# Reshaping a minibinder for an ABM domain protein

The target was an ABM domain-containing protein from Chloroflexota.

Target sequence: MIARIWRGILRVNVSEDYLRHLGESVIPAYRAAEGNQSIHILLDAQGEFVTILLLSFWESRAALEAFRDPHKLASEAATVYEVAAAEKAAGA

Starting binder: SKNLSPAQVRDLIATAEENIRNLETTEPAVRERVKKDSPEEREETLRMRREYLAMLKDILKDLEGRL

The predicted pose of the binder on its target:
């Protein structure tokens, strides 16, 4: 499993339009992509600014590389990690 | 006050600048073949990335003016 993380910062006054765009145009494309496991938008408001973390999980690097990302700010600017431990968590 | 630091913004600026340079130096025909981006999509992507970089630089100037 592969994780991809993009971090961005926006001024609060433009963040709602940006988040609406992500929800309407970007998130559906991720959810429809072959090999996508999940997509998450995380927010941290810091006064006049909002930090945005776009976090997605993919079954393979090949699936991620084949994905034509409609989010052009994150495309080719995100960091990719191998998921090492989350799949090994024991049951209770 | 857990405000955003200039160092964090500088890191994002560096990443955005590299992302723009990589797109500018990739030939449009190569990008169309490999990434399936038309020349028009490439230009729109450049405009979006440059606009974002300009906003990051404005944010940095604002933060540095408070210090």
């Amino acid at each position: 499993m592969i994780a991809r993380i993009w971090r961005g910062i926006l001024r609060v006054n433009v963040s709602e339009d940006y988040l609406r765009h992500l929800g309407e145009s970007v998130i559906p494309a991720y959810r429809a992509a072959e090999g996508n496991q999940s997509i998450h938008i995380l927010l941290d408001a810091q006064g006049e600014f909002v930090t945005i973390l776009l976090l997605s999980f993919w079954e393979s690097r090949a699936a991620l590389e084949a994905f034509r990302d409609p989010h052009k700010l994150a495309s080719e600017a995100a960091t990719v990690y191998e998921v090492a431990a989350a799949e090994k968590a024991a049951g209770a | 006050s857990k405000n955003l630091s200039p160092a964090q913004v500088r890191d994002l600026i560096a990443t955005a600048e590299e992302n723009i340079r990589n797109l500018e130096t990739t030939e449009p025909a190569v990008r169309e073949r490999v990434k399936k981006d038309s020349p028009e999509e490439r230009e729109e992507t450049l405009r979006m990335r440059r606009e974002y970089l300009a906003m990051l630089k404005d944010i940095l100037k604002d933060l540095e003016g408070r210090l």

All structures and binding outcomes here were computed predictions, with no experimental measurement behind them.

## The binder's loops and the target's strands

The first variant was K36R+D58H+R66K. On the binder, Lys36 hydrogen-bonded through its backbone to target Arg68, Asp58 grazed target Arg11, and Arg66 formed a salt bridge with target Glu48. With these substitutions, the binder was expected to bind far less tightly. No reliable complex emerged, so the cause was unclear.

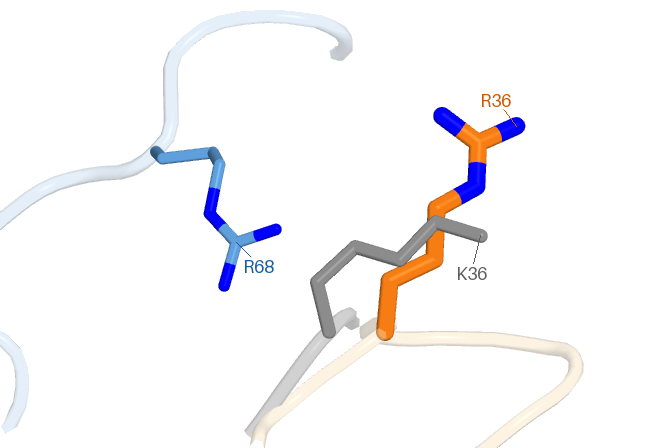
Binder substitution K36R near target Arg68, with the old side chain gray, the new one orange and the target blue. In every panel, a dashed line is a polar contact in that particular model; the description keeps to bonds found in a majority of the models.

K2L+L12M changed binder Lys2, which brushed target Gln46, and binder Leu12, which rested on target Gly8 and Ile9. In the prediction, this variant seemed to bind less strongly than the current lead, still the starting design. Leu2 made a backbone hydrogen bond to Gln46, while Met12 touched target Arg7 and Ile9 but left Gly8. Flexible methionine may have fitted the strand less snugly.

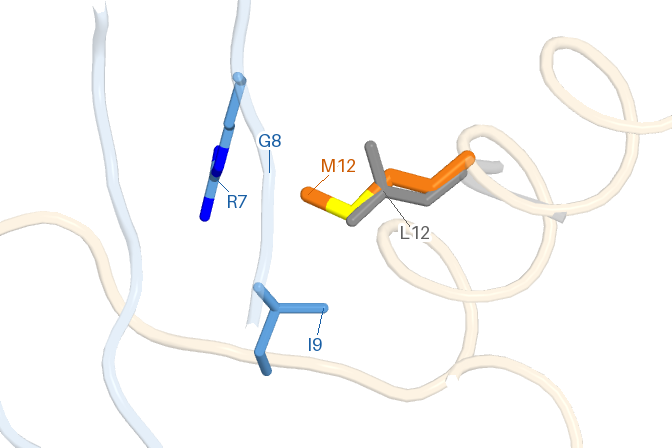
L12M beside target Arg7, Gly8 and Ile9.

E41A+I59F replaced binder Glu41, salt-bridged to target Arg68, and binder Ile59, which lay against target Arg11 and Phe49. This form was predicted to perform better than the current lead, and both substitutions were carried forward.

Ala41 made no lasting contact, but Phe59 reached target Ile9 and Leu10 as well as Arg11 and Phe49. The binder shifted, bringing its Leu12 onto Phe49 and breaking the salt bridges from its Arg31 and Lys35 to target Glu76. Fuller burial of the hydrophobic patch plausibly outweighed the lost charge pairs.

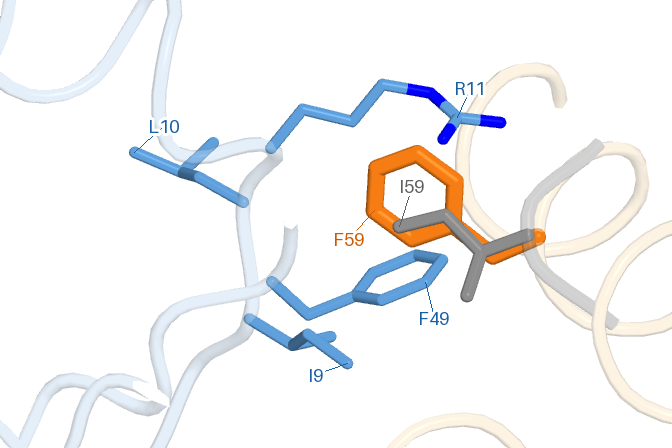
I59F with target Ile9, Leu10, Arg11 and Phe49.

## Around target Phe49

K2R+F59L+L63E altered that phenylalanine along with binder Lys2, now skimming target Gly47, and binder Leu63, which leaned on target Phe49. With these changes, binding was expected to be much weaker, and no dependable pose was found. A smaller side chain at 59 and a carboxylate beside Phe49 may both have undermined the hydrophobic packing.

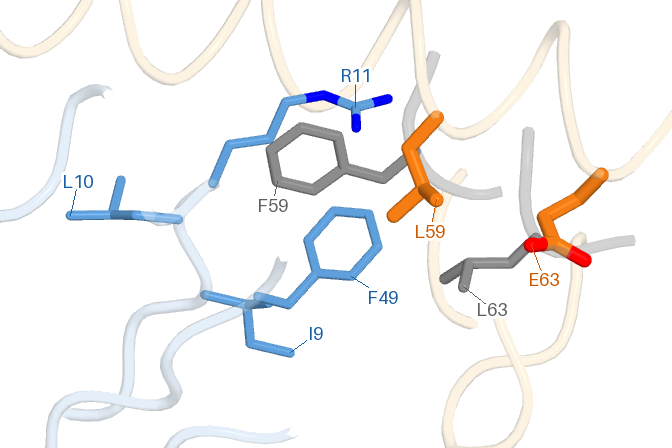
F59L and L63E with target Ile9, Leu10, Arg11 and Phe49.

R33K+M48Q+F59M+R66S also replaced binder Phe59. Binder Arg33 and Arg66 had paired with target Glu76 and Glu48, respectively, and binder Met48 had lain against target Lys72. The modelled variant seemed to bind far less strongly than the current lead. Without a trustworthy structure, the loss could not be traced to one substitution.

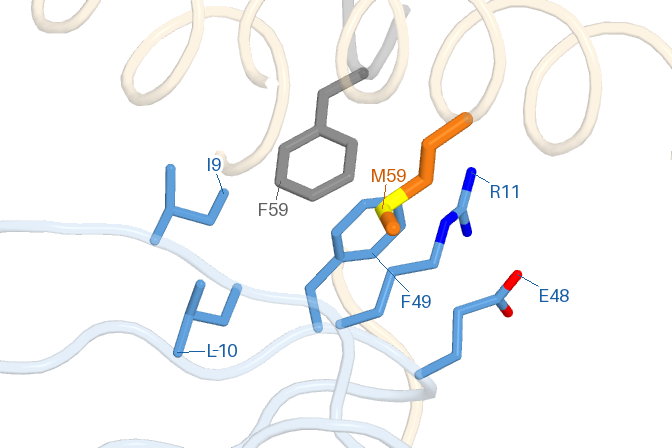
F59M overlaid on the earlier pose, near target Ile9, Leu10, Arg11 and Phe49.

In S1N+L4I+L12I, binder Ser1 had lightly touched target Gly47 and Glu48. Both leucines had contacted target Gln46 and Phe49, with Leu12 also reaching target Ile9. This form performed far worse in prediction than the current lead and had no convincing placement. Isoleucine branches closer to the backbone than leucine, so shape may have mattered.

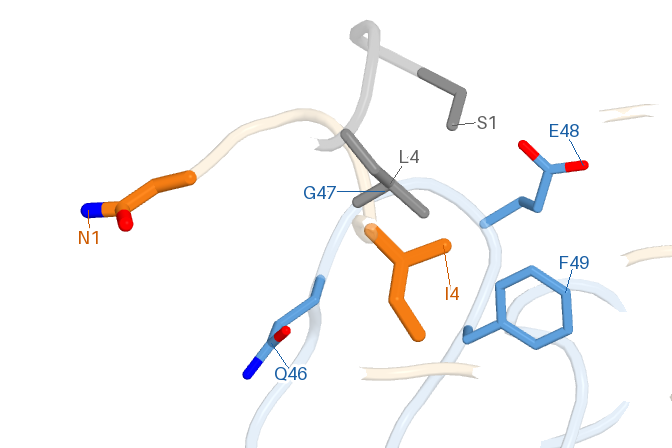
L4I and S1N overlaid on the earlier pose, near target Gln46, Gly47, Glu48 and Phe49.

## Along the target strand from Trp6 to Arg11

R33K+Y52F+R66K changed the binder arginines paired with target Glu76 and Glu48, plus binder Tyr52, which touched target Trp6 and Leu73 and hydrogen-bonded to the backbone of target Ile9. With this set, the binder was expected to bind far less tightly. Its pose was uncertain, but phenylalanine lacks tyrosine's hydroxyl, making the lost bond to the strand a plausible cause.

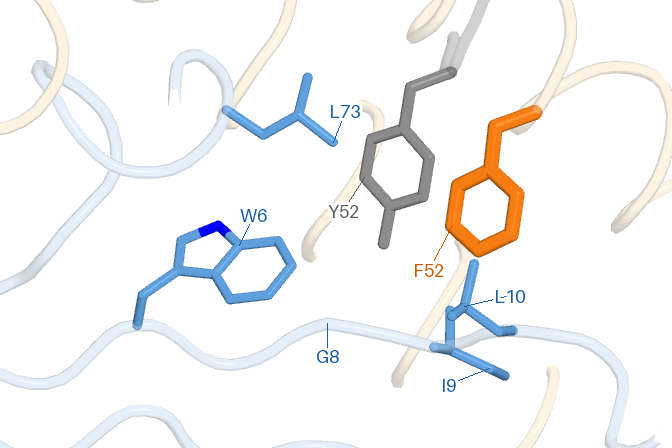
Y52F overlaid on the earlier pose, near target Trp6, Ile9, Leu10 and Leu73.

N19T+M48A+F59M replaced binder Asn19, hydrogen-bonded to the backbone of target Arg7, together with binder Met48 on target Lys72 and binder Phe59 on the hydrophobic patch. Predicted binding seemed much weaker than the current lead's, with no settled arrangement. Trimming several contacting side chains at once may have removed too much surface.

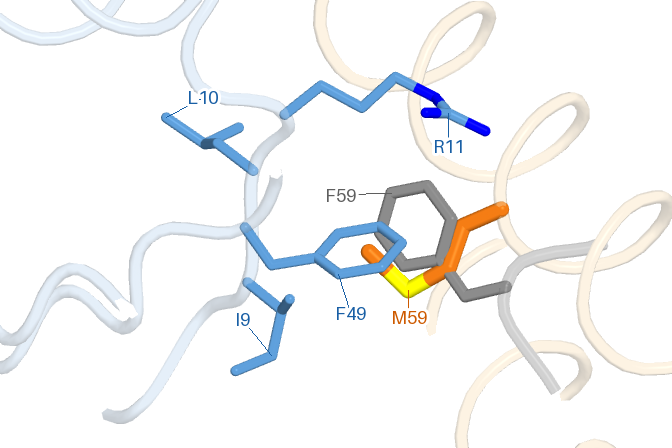
F59M with target Ile9, Leu10, Arg11 and Phe49.

A54E+F59M paired the same change on the patch with one at binder Ala54, which had no regular target partner. This form was computed to perform far worse than the current lead and could not be placed reliably. Losing the ring may have been costly in this background, although the added charge could also have contributed.

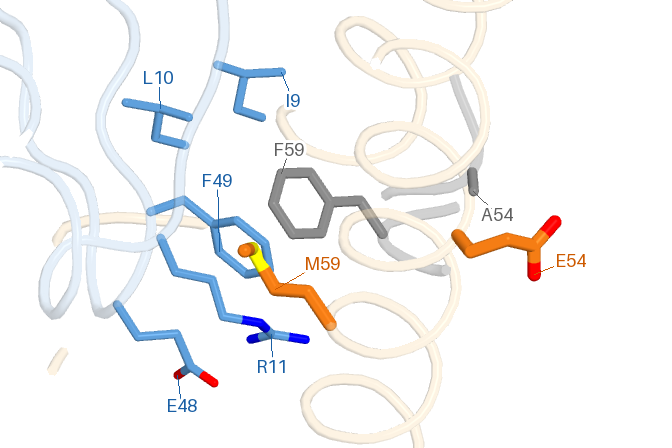
F59M and A54E overlaid on the earlier pose, near target Ile9, Leu10, Arg11 and Phe49.

N19W+D37S+R66K involved binder Asn19, bonded to the target's Arg7 backbone, binder Asp37, in slight contact with target Arg68, and binder Arg66, paired with target Glu48. With these substitutions, much looser binding was expected. No clear complex formed in the model, perhaps because tryptophan was too bulky beside the strand.

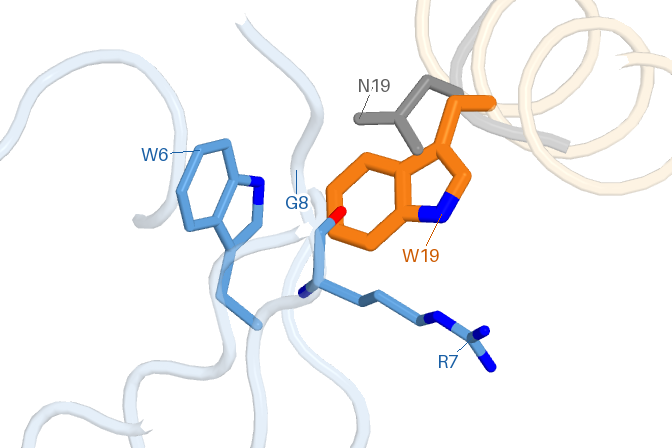
N19W overlaid on the earlier pose, near target Trp6, Arg7 and Gly8.

Next came L4Y+Y52R+L56A+D62E. Binder Leu4 had rested on target Gln46 and Phe49, binder Tyr52 had bonded to target Ile9, binder Leu56 had grazed that same residue, and binder Asp62 had paired with target Arg11. The variant seemed, by prediction, to bind far less strongly than the current lead. Its geometry was unresolved, but arginine probably suited the tyrosine's nonpolar surroundings poorly.

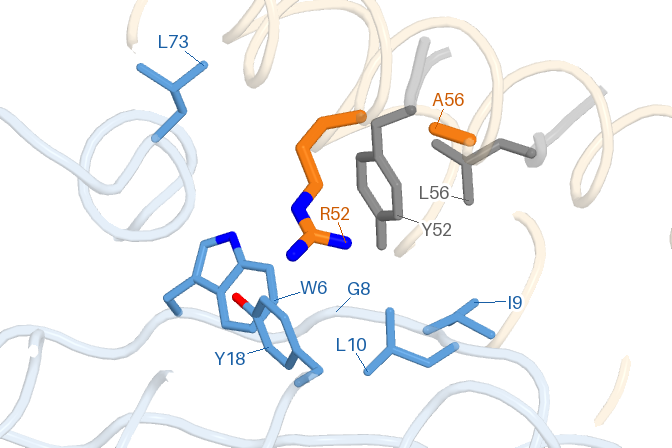
Y52R and L56A with target Trp6, Ile9, Leu10, Tyr18 and Leu73.

## The binder's first helix and its neighbors

In A14Q+T15V+V30A+M48I, binder Ala14 had made no consistent target contact. Binder Thr15 had touched target Arg7 and Ile9, while binder Val30 and Met48 had met target Glu76 and Lys72, respectively. This form was predicted to outperform the current lead and took its place.

Gln14 stayed free of the target, Val15 kept threonine's partners, and Ala30 only brushed Glu76. Ile48 reached target Leu73 as well as Lys72. Elsewhere, binder Asn22 met target Ala77 and binder Thr45 met Lys72, while binder Tyr52 left target Trp6. Better nonpolar packing at 15 and 48 was a reasonable explanation, though neither was tested alone.

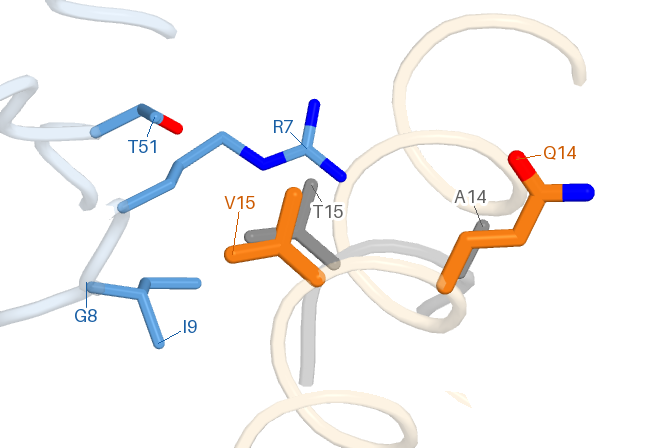
T15V and A14Q with target Arg7, Gly8, Ile9 and Thr51.

N3A+N19A+L23M changed binder Asn3, which had no steady partner, binder Asn19, still bonded to the target's Arg7 backbone, and binder Leu23, at the edge of target Leu73. With these changes, the binder was expected to bind far less tightly, and its position was undefined. Alanine at 19 may have left a gap, or Met23 may have disturbed the helices.

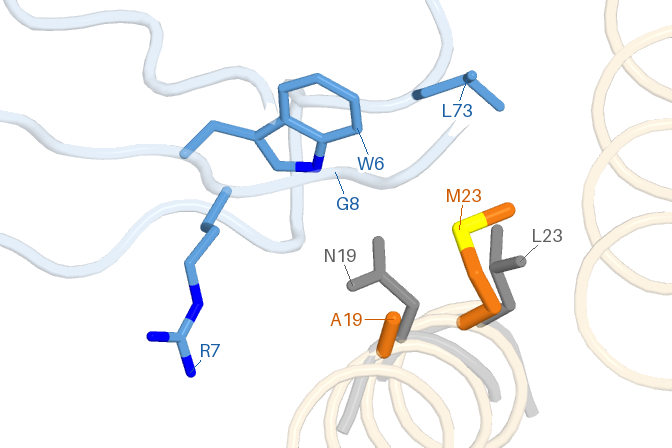
N19A and L23M overlaid on the earlier pose, near target Trp6, Arg7, Gly8 and Leu73.

Q8R+L56E+R66N replaced binder Gln8 and Leu56, which grazed target Gln46 and Ile9, respectively, and binder Arg66, the partner of target Glu48. Modelled binding seemed far weaker than the current lead's, with no credible pose. A charge near the hydrophobic patch and the missing salt bridge were both possible causes.

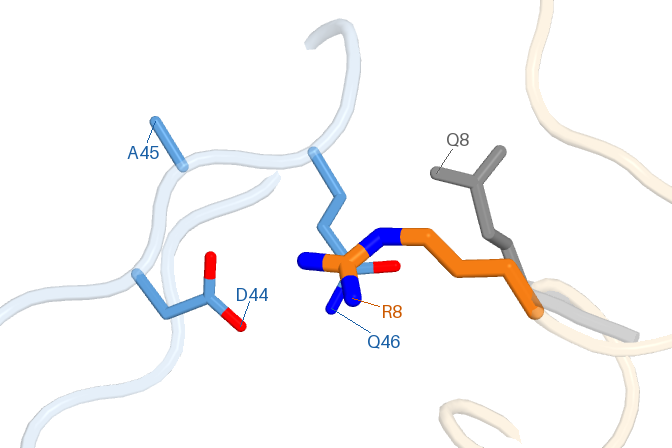
Q8R overlaid on the earlier pose, near target Asp44, Ala45 and Gln46.

E17R+N19T+F59M changed binder Glu17, which lacked a stable target contact, binder Asn19 at the target's Arg7 backbone, and binder Phe59 on target Ile9, Leu10, Arg11 and Phe49. This form performed better in prediction and became the current lead.

Arg17 found no partner, Thr19 only skimmed Arg7 and Ile9, and Met59 kept the ring's contacts except Arg11. Binder Asn22 gained a hydrogen bond to the backbone of target Ala77, and binder Tyr52 and Arg66 settled against Leu10 and Phe49, respectively, while binder Arg49 lost its salt bridge to target Glu76. N19T and F59M had earlier fared badly alongside M48A, so their effect probably depended on the surrounding sequence, perhaps including binder Val15 and Ile48.

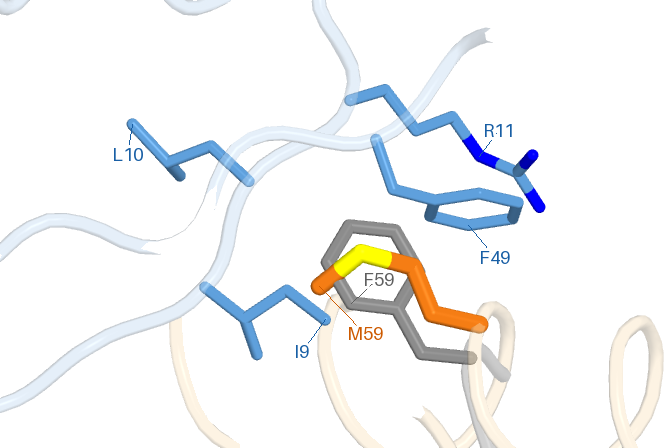
F59M beside target Ile9, Leu10, Arg11 and Phe49.

## Facing target Glu76

A29K+A30V+L63I replaced binder Ala29 and Ala30, both against target Glu76, and binder Leu63 on target Phe49. With this set, binding was expected to be much weaker, and no reliable structure resulted. Earlier leads had carried valine at 30, making the long lysine or the reshaped Phe49 contact likelier suspects.

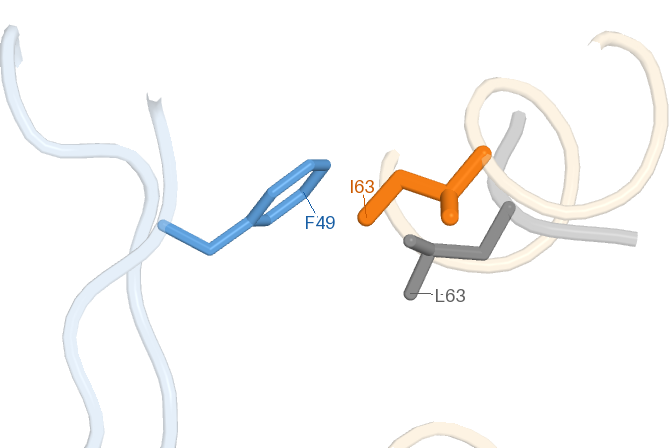
L63I overlaid on the earlier pose, near target Phe49.

T26W+A30Y put aromatic rings at binder Thr26 and Ala30, which both touched target Glu76. In the model, this variant seemed to bind less strongly than the current lead. Both rings contacted Glu76, Tyr30 added target Ser75, and binder Arg49 bonded to the backbone of target Lys72. However, binder Asn22 lost its hydrogen bond to target Ala77 and binder Ile48 left target Leu73, suggesting that the bulk displaced useful contacts.

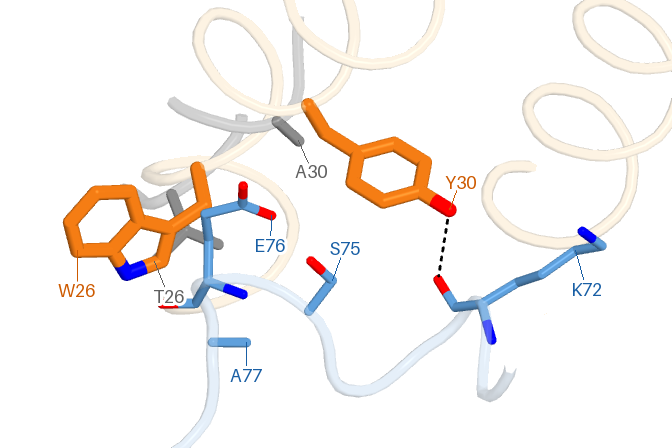
T26W and A30Y with target Lys72, Ser75, Glu76 and Ala77.

## The whole interface

The best design came from the E17R+N19T+F59M variant. Relative to the start, it carried A14Q+T15V+E17R+N19T+V30A+E41A+M48I+I59M and was predicted to bind far better, with a confidently modelled interface.

Final binder: SKNLSPAQVRDLIQVARETIRNLETTEPAARERVKKDSPEAREETLRIRREYLAMLKDMLKDLEGRL

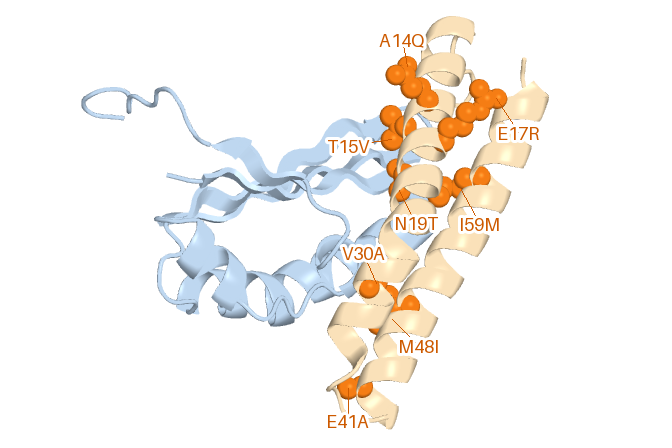
The final complex, with the target pale blue, the binder pale orange and side chains that differ from the start as orange spheres.

The predictions favored hydrophobic cover for target Ile9, Leu10 and Phe49, supplied by binder Leu4, Leu12, Val15, Leu63 and position 59, where phenylalanine or, in a suitable background, methionine served. Binder Tyr52 combined an aromatic ring with a hydrogen bond to the strand, binder Ile48 covered target Lys72 and Leu73, and binder Asn22 offered a polar partner to the target's Ala77 backbone. Around these, binder Glu18, Arg33, Asp37, Asp62 and Arg66 met opposite charges on target Arg7, Glu76, Arg68, Arg11 and Glu48, respectively.

The predictions disfavored variants with charges at binder positions 52, 56 or 63, isoleucine in place of the interface leucines, large rings facing target Glu76, or a replacement for binder Arg66. Because every variant combined substitutions, these were patterns rather than isolated effects.